Antibody variants against a phage integrase domain

The target is the N-terminal SAM-like domain of a phage integrase from Actinomycetes: MKREAVIKKIKKEAIRQGLEFRREESTRHTRIYVGAFWSNLGRHSEIDDVTVKKFFNQFQDVLGKGWWR

The starting antibody Fv, numbered sequentially along each chain, is: VH: EVQLVQSGAEVKKPGASVKVSCKASGYNFAKHFIHWVRQAPGQGLEWIGGIFPNRGTAKYRQKFQGRVTMTADTSTSTVYMELSSLRSEDTAVYYCARASYYFTPGREAVYIDVWGQGTLVTVSS VL: DVQVTQSPSSLSASVGDRVTITCRSSQSIDDGFSNYSLSWYLHKPGKAPQLLIYETSNRFSGVPDRFSGSGSGTDFTLTISSLQPEDFATYYCMQQDRTLYTFGQGTKVEIK

Co-folded model of the target and the binder:
Amino acid sequence: MKREAVIKKIKKEAIRQGLEFRREESTRHTRIYVGAFWSNLGRHSEIDDVTVKKFFNQFQDVLGKGWWR
Amino acid sequence: EVQLVQSGAEVKKPGASVKVSCKASGYNFAKHFIHWVRQAPGQGLEWIGGIFPNRGTAKYRQKFQGRVTMTADTSTSTVYMELSSLRSEDTAVYYCARASYYFTPGREAVYIDVWGQGTLVTVSS
Amino acid sequence: DVQVTQSPSSLSASVGDRVTITCRSSQSIDDGFSNYSLSWYLHKPGKAPQLLIYETSNRFSGVPDRFSGSGSGTDFTLTISSLQPEDFATYYCMQQDRTLYTFGQGTKVEIK
Repeated sequence: MKREAVIKKIKKEAIRQGLEFRREESTRHTRIYVGAFWSNLGRHSEIDDVTVKKFFNQFQDVLGKGWWR
Repeated sequence: EVQLVQSGAEVKKPGASVKVSCKASGYNFAKHFIHWVRQAPGQGLEWIGGIFPNRGTAKYRQKFQGRVTMTADTSTSTVYMELSSLRSEDTAVYYCARASYYFTPGREAVYIDVWGQGTLVTVSS
Repeated sequence: DVQVTQSPSSLSASVGDRVTITCRSSQSIDDGFSNYSLSWYLHKPGKAPQLLIYETSNRFSGVPDRFSGSGSGTDFTLTISSLQPEDFATYYCMQQDRTLYTFGQGTKVEIK
């Protein structure tokens, strides 16, 4: 999955749920905020399906279990 | 005015459970994490865990896994922390606290800004 | 897990003194952002903790200018430029790692 598609999917769901979304860029990572929760995404342009699911799962406390489905 | 108001002091015996409430007002309760922090006599602050009331989802410090449960009731804007299998070292003041965030272009921040008044839980034989 | 160690554990000082408290994290999260996820709190007996500094160096609203924070990597400092009577308290640093929060053990500042 494309890195930007991963970020866009998180942003779209955060907005749908009425939560604020932000991203901060660094040389090695992008920090993704959904309200008071954040996690770092690496800068690889393609991300394998297992890593994508793991990253989406990190947001389950704010977005819900299986929110990306 | 943002406020967190906690339930009153409790005295418990070893092996019992305690459930502390934290009622929020003055902000959008469902959209902010509530954290629980305790201080035992002569000790520092210790983070126990946090809950996102909108989803009712919680994360706990590993030390407390299996003994702590956090729940939220959005209809009453109240968070609960229940600690089971109490021991004397669980004697502490328990605080709830709100996580807040501020987003400015190029600078983002998350911090705990509002605290409850504290609830003393005493565990004694 | 991240561990956060404060130094000193206690100190005695007089009104007007410059006080410096350090905080060391066991893990550096140097990705351009995480070095600044450190906060400082003031705590007095019988009162709730109060936020002083967030994101390493930003004073929280209403916090006097005598409080300043600095640091990078694993080493962080809270400075009180001229200690006041109301500043005798216990000070904590706190590091946030995503959903996990870790307090330092505290530094008690006592009147000399």

All structures and binding outcomes here are computed predictions, and none is a laboratory measurement.

1. Q: VH Thr57 hydrogen-bonds to the backbone of target Asp61, with which VH Lys59 forms a salt bridge. What do VH Thr57→Lys and Lys59→Asn do? A: Predicted binding is about the same, so the start remains the parent sequence. Both polar links disappear, suggesting neither is essential; VH Lys57 rests against Asp61 and VH Asn59 grazes it.

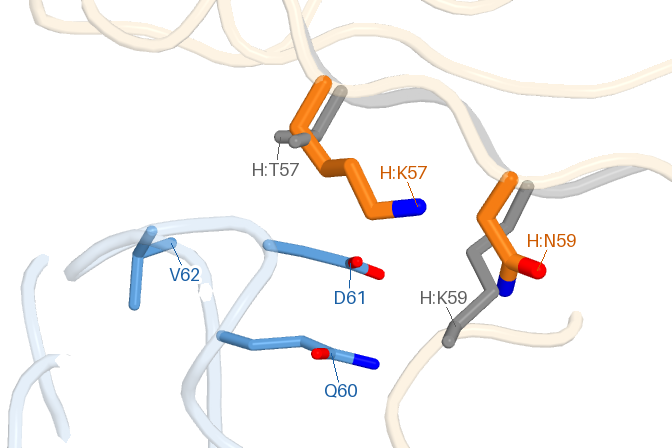
VH Thr57→Lys and Lys59→Asn near target Asp61, with old side chains gray, new ones orange and target residues blue. Dashes in these pictures mark polar contacts in a single prediction; some don't hold up in repeat predictions, and the text doesn't count them.

2. Q: VH Phe33 contacts target Phe37 and Val62, and VH Tyr101 contacts target Glu20, Gly35 and Ala36. How do VH Phe33→Leu and Tyr101→Phe fare? A: The calculation disfavors them. No reliable structure emerges to show whether the lost ring or the lost hydroxyl matters.

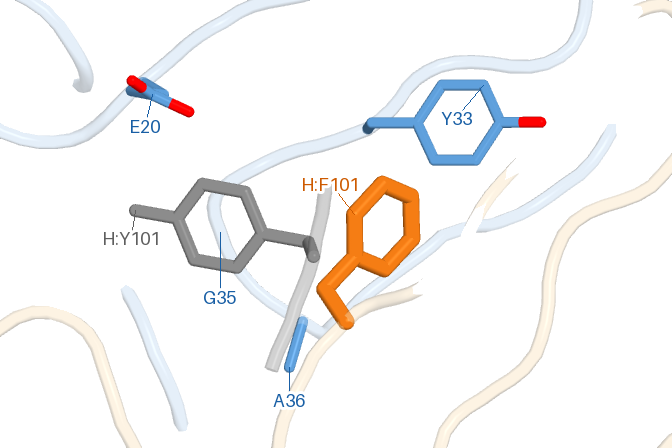
VH Tyr101→Phe beside target Glu20, Gly35 and Ala36.

3. Q: VH Arg55 lies against target Leu63 and Gly64. What follows from VH Arg55→Tyr with VH Phe33→Arg, beside target Phe37 and Val62? A: The variant is a poorer predicted binder. Its placement is uncertain, though a charge may suit that nonpolar patch badly.

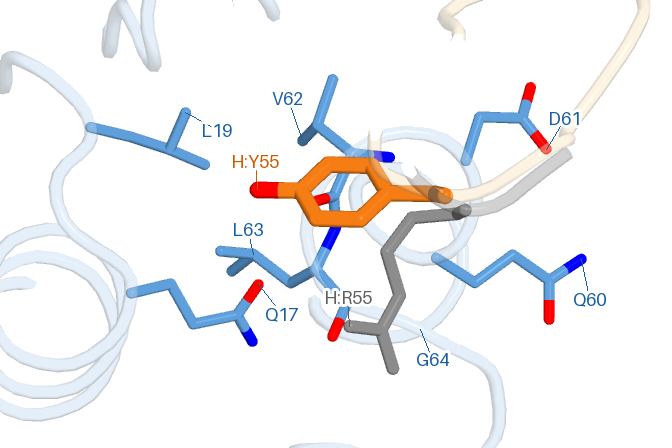
VH Arg55→Tyr, overlaid on the parent's pose, near target Gln17, Leu63 and Gly64.

4. Q: VH Thr57 bonds to the backbone of target Asp61, while VL Ser34 has no consistent partner. What about VH Thr57→Ser with VL Ser34→Asp? A: Predicted binding hardly moves, and the parent sequence stays. Serine's hydroxyl preserves the bond, and the aspartate only brushes target Arg31.

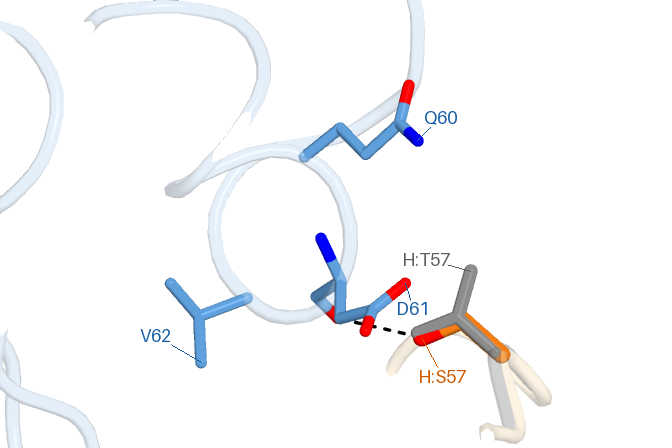
VH Thr57→Ser beside target Gln60, Asp61 and Val62.

5. Q: VH Asn54 grazes target Gln17, and VL Gln96 rests on target Trp38. Do VH Asn54→Glu and VL Gln96→Leu matter? A: The calculation is indifferent, and neither is kept. Each new side chain only skims the same partner, suggesting these contacts contribute little here.

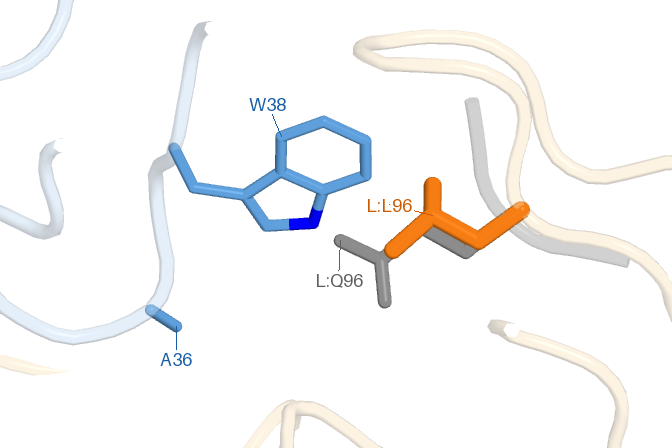
VL Gln96→Leu near target Ala36 and Trp38.

6. Q: VH Phe103 covers target Glu20, Arg22, Tyr33 and Gly35; VL Phe33 covers target Glu24, Glu25, Ser26 and Arg31. What comes of VH Phe103→Glu with VL Phe33→Trp? A: They are predicted to destabilize the complex severely. No dependable pose results. Repulsion from target Glu20 or tryptophan's bulk could be responsible.

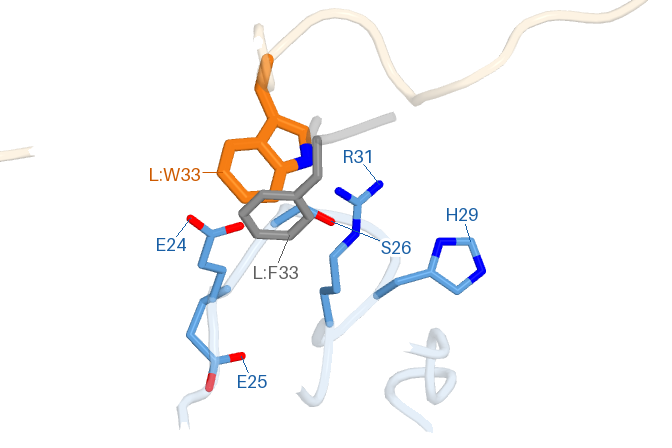
VL Phe33→Trp, overlaid on the parent's pose, near target Glu24, Ser26 and Arg31.

7. Q: VH Glu108 sits against target Arg22, Glu24 and Tyr33. What does VH Glu108→Thr do? A: It is predicted to boost binding greatly and enters the parent sequence. Threonine hydrogen-bonds to target Arg22 and Glu24 while still touching Tyr33. The likely benefit is that a small hydroxyl-bearing residue replaces a carboxylate that repelled Glu24.

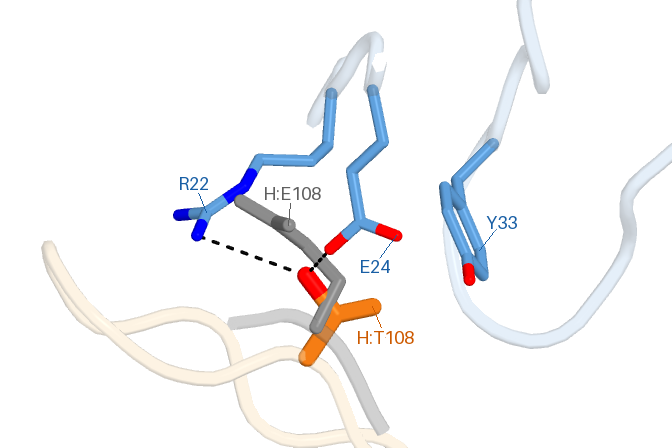
VH Glu108→Thr among target Arg22, Glu24 and Tyr33.

8. Q: VH Phe103 now also touches target Phe21, while VH Gly106 makes no lasting contact. How do VH Phe103→Ile and Gly106→Arg fare? A: They are predicted to diminish binding. The arginine makes a backbone hydrogen bond with target Arg22, but isoleucine reaches only target Glu20, and VH Thr108 loses its bond to target Glu24. A branched side chain probably cannot cover the surface that a flat ring does.

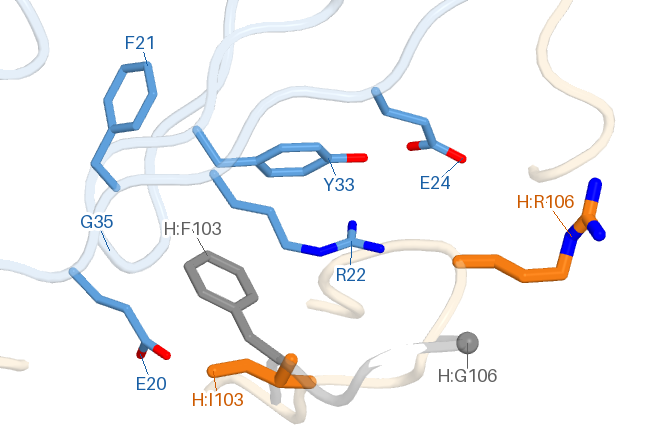
VH Phe103→Ile and Gly106→Arg near target Glu20, Arg22 and Tyr33.

9. Q: What if that ring, spanning target Glu20 to Arg22, Tyr33 and Gly35, changes alone through VH Phe103→Gln? A: The variant is a much poorer predicted binder. Glutamine hydrogen-bonds to target Glu20 and touches Arg22 but leaves the rest of the patch, and VH Thr108 again loses its Glu24 bond. A polar link apparently cannot replace broad aromatic packing.

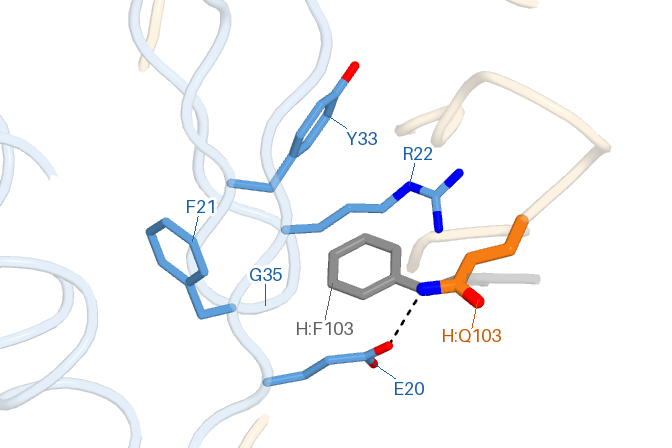
VH Phe103→Gln beside target Glu20, Phe21, Arg22 and Tyr33.

10. Q: VH Tyr101 hydrogen-bonds to target Glu20 and lies over Gly35 and Ala36, while VH Arg107 skims target Arg22. What follows from VH Tyr101→Arg and Arg107→Tyr? A: The calculation strongly disfavors the pair. The structure is too uncertain to explain why, although losing the ring at VH 101 is a plausible cause.

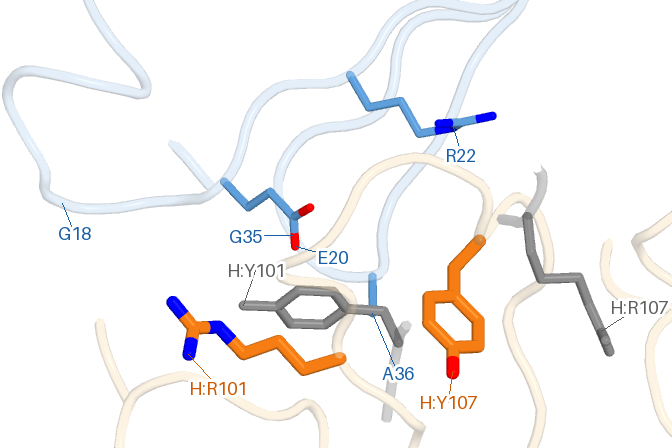
VH Tyr101→Arg and Arg107→Tyr near target Glu20, Arg22 and Ala36.

11. Q: VH Thr104 has a backbone hydrogen bond with target Arg22. VL Asp31 forms a salt bridge with target Arg31 and bonds to target Ser26, His29 and Asn40. What do VH Thr104→Glu and VL Asp31→Asn do? A: Predicted binding stays level, and neither is adopted. The bond to Arg22 survives, as main-chain bonds can. The asparagine holds no steady contact, so the aspartate's links seem dispensable.

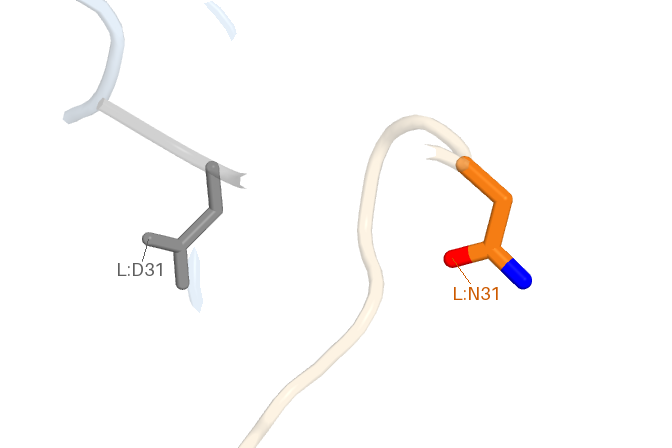
VL Asp31→Asn, with the parent overlaid on the variant's pose and no target residue near enough to draw.

12. Q: VH Thr108 bonds to target Arg22 and Glu24 and touches Tyr33. How does VH Thr108→Tyr compare? A: It is predicted to diminish binding sharply. Tyrosine touches target Tyr33 and bonds to the Gly35 backbone, but both earlier bonds vanish, and VH Phe103 loses target Phe21 and Gly35. The ring is probably too large for this spot.

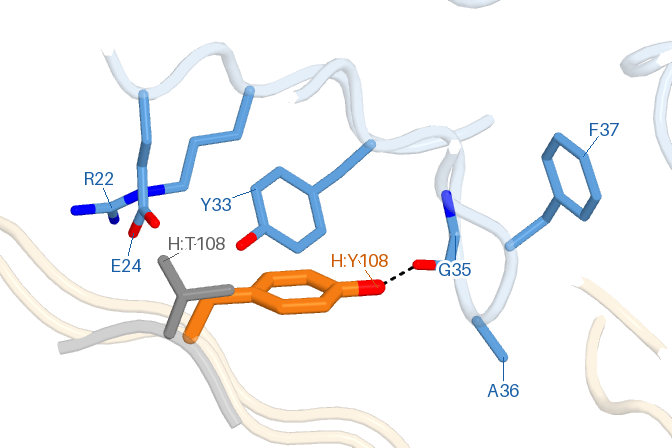
VH Thr108→Tyr among target Arg22, Glu24, Tyr33 and Gly35.

13. Q: VL Gly32 lightly touches target Ser26 and Arg28, and VL Asn35 grazes target Arg31. What comes of VL Gly32→Asp and Asn35→His? A: The pair is predicted to stabilize the complex and joins the parent sequence. Aspartate lies against target Arg28 and hydrogen-bonds to His29, while histidine touches and bonds to target Glu24. Complementary polar groups likely firm up loose contacts, though neither mutation is tested alone.

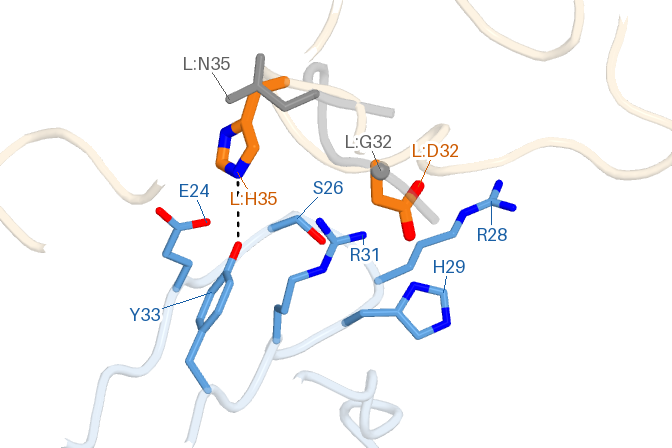
VL Gly32→Asp and Asn35→His near target Glu24, Arg28 and His29.

14. Q: VH Val110 touches target Tyr33 and Ala36; VL Phe33 covers target Glu24, Ser26, His29 and Arg31. What about VH Val110→Ile with VL Phe33→Gly? A: A far poorer predicted binder results. Isoleucine keeps valine's partners, but glycine holds none of the ring's, and VL His35 loses its bond to target Glu24. The missing ring is the likelier cause, though it is not isolated.

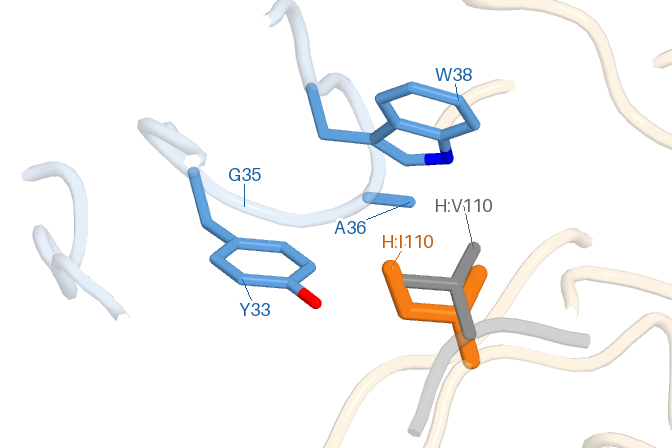
VH Val110→Ile beside target Tyr33 and Ala36.

15. Q: VH Phe52 contacts target Leu19 and Val62, and VH Arg107 now has a backbone hydrogen bond with target Arg22. How do VH Phe52→Met and Arg107→His fare? A: The calculation favors them, and both enter the parent sequence. Their partners are unchanged, so the contacts do not explain the gain. Flexible methionine may fit better, or histidine may reduce positive charge near Arg22.

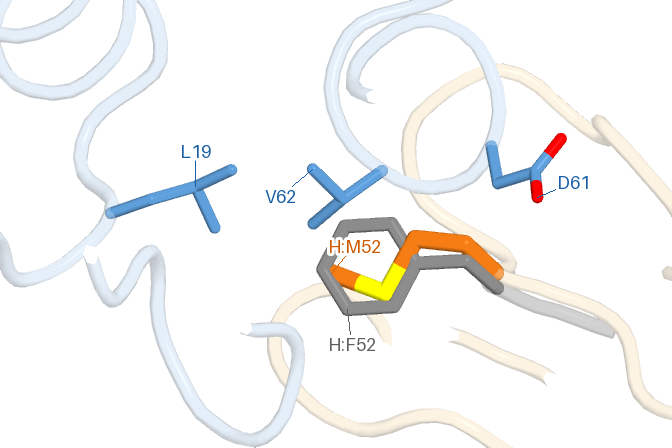
VH Phe52→Met beside target Leu19 and Val62.

16. Q: VH Phe103 still spans target Glu20 to Arg22, Tyr33 and Gly35. What does VH Phe103→Tyr do? A: It is predicted to destabilize the complex. Tyrosine retains only target Glu20 and Arg22, and VH His107 and Thr108 lose their bonds to Arg22. Accommodating the hydroxyl may displace the ring and its loop.

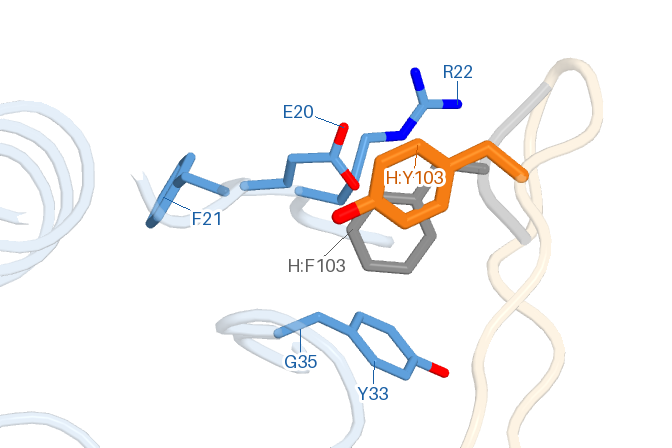
VH Phe103→Tyr near target Glu20, Arg22 and Tyr33.

17. Q: VH Arg55 touches target Gln17 and Gly64, close to the like charge of target Arg16. What follows from VH Arg55→Val? A: Predicted binding is essentially unchanged, so arginine stays. Valine rests against target Leu63 and Gly64. Any relief from repulsion may be small or offset by the lost Gln17 contact.

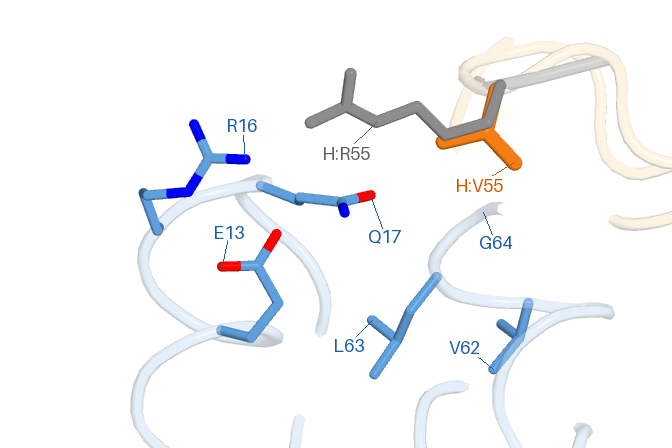
VH Arg55→Val near target Arg16, Gln17, Leu63 and Gly64.

The best design overall, a far better predicted binder than the start, carries VH Phe52→Met, Arg107→His and Glu108→Thr with VL Gly32→Asp and Asn35→His: VH: EVQLVQSGAEVKKPGASVKVSCKASGYNFAKHFIHWVRQAPGQGLEWIGGIMPNRGTAKYRQKFQGRVTMTADTSTSTVYMELSSLRSEDTAVYYCARASYYFTPGHTAVYIDVWGQGTLVTVSS VL: DVQVTQSPSSLSASVGDRVTITCRSSQSIDDDFSHYSLSWYLHKPGKAPQLLIYETSNRFSGVPDRFSGSGSGTDFTLTISSLQPEDFATYYCMQQDRTLYTFGQGTKVEIK

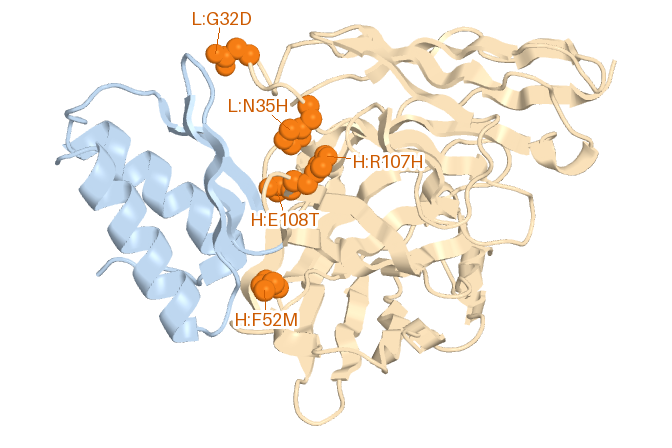
The final complex, with the target pale blue, the binder pale orange and side chains that differ from the start as orange spheres.

The predictions most clearly favor two VH residues facing the target's strands. Position 103 prefers phenylalanine, spread across target Glu20 to Arg22, Tyr33 and Gly35, where even tyrosine falls short. Position 108 prefers small, neutral threonine, bonding to target Arg22 and Glu24, over acidic glutamate or bulky tyrosine.

Evidence from paired mutations is less certain. It supports keeping the rings of VH Phe33, VH Tyr101 and VL Phe33. It also favors VL Asp32 near target Arg28 together with VL His35 at target Glu24, and VH Met52 on target Leu19 and Val62 together with VH His107.

VH 54, 55, 57, 59 and 104 and VL 31, 34 and 96 tolerate the mutations tried, even where a salt bridge is lost. What the predictions discourage is giving up broad aromatic packing, placing an acid beside target Glu24, or crowding VH 108.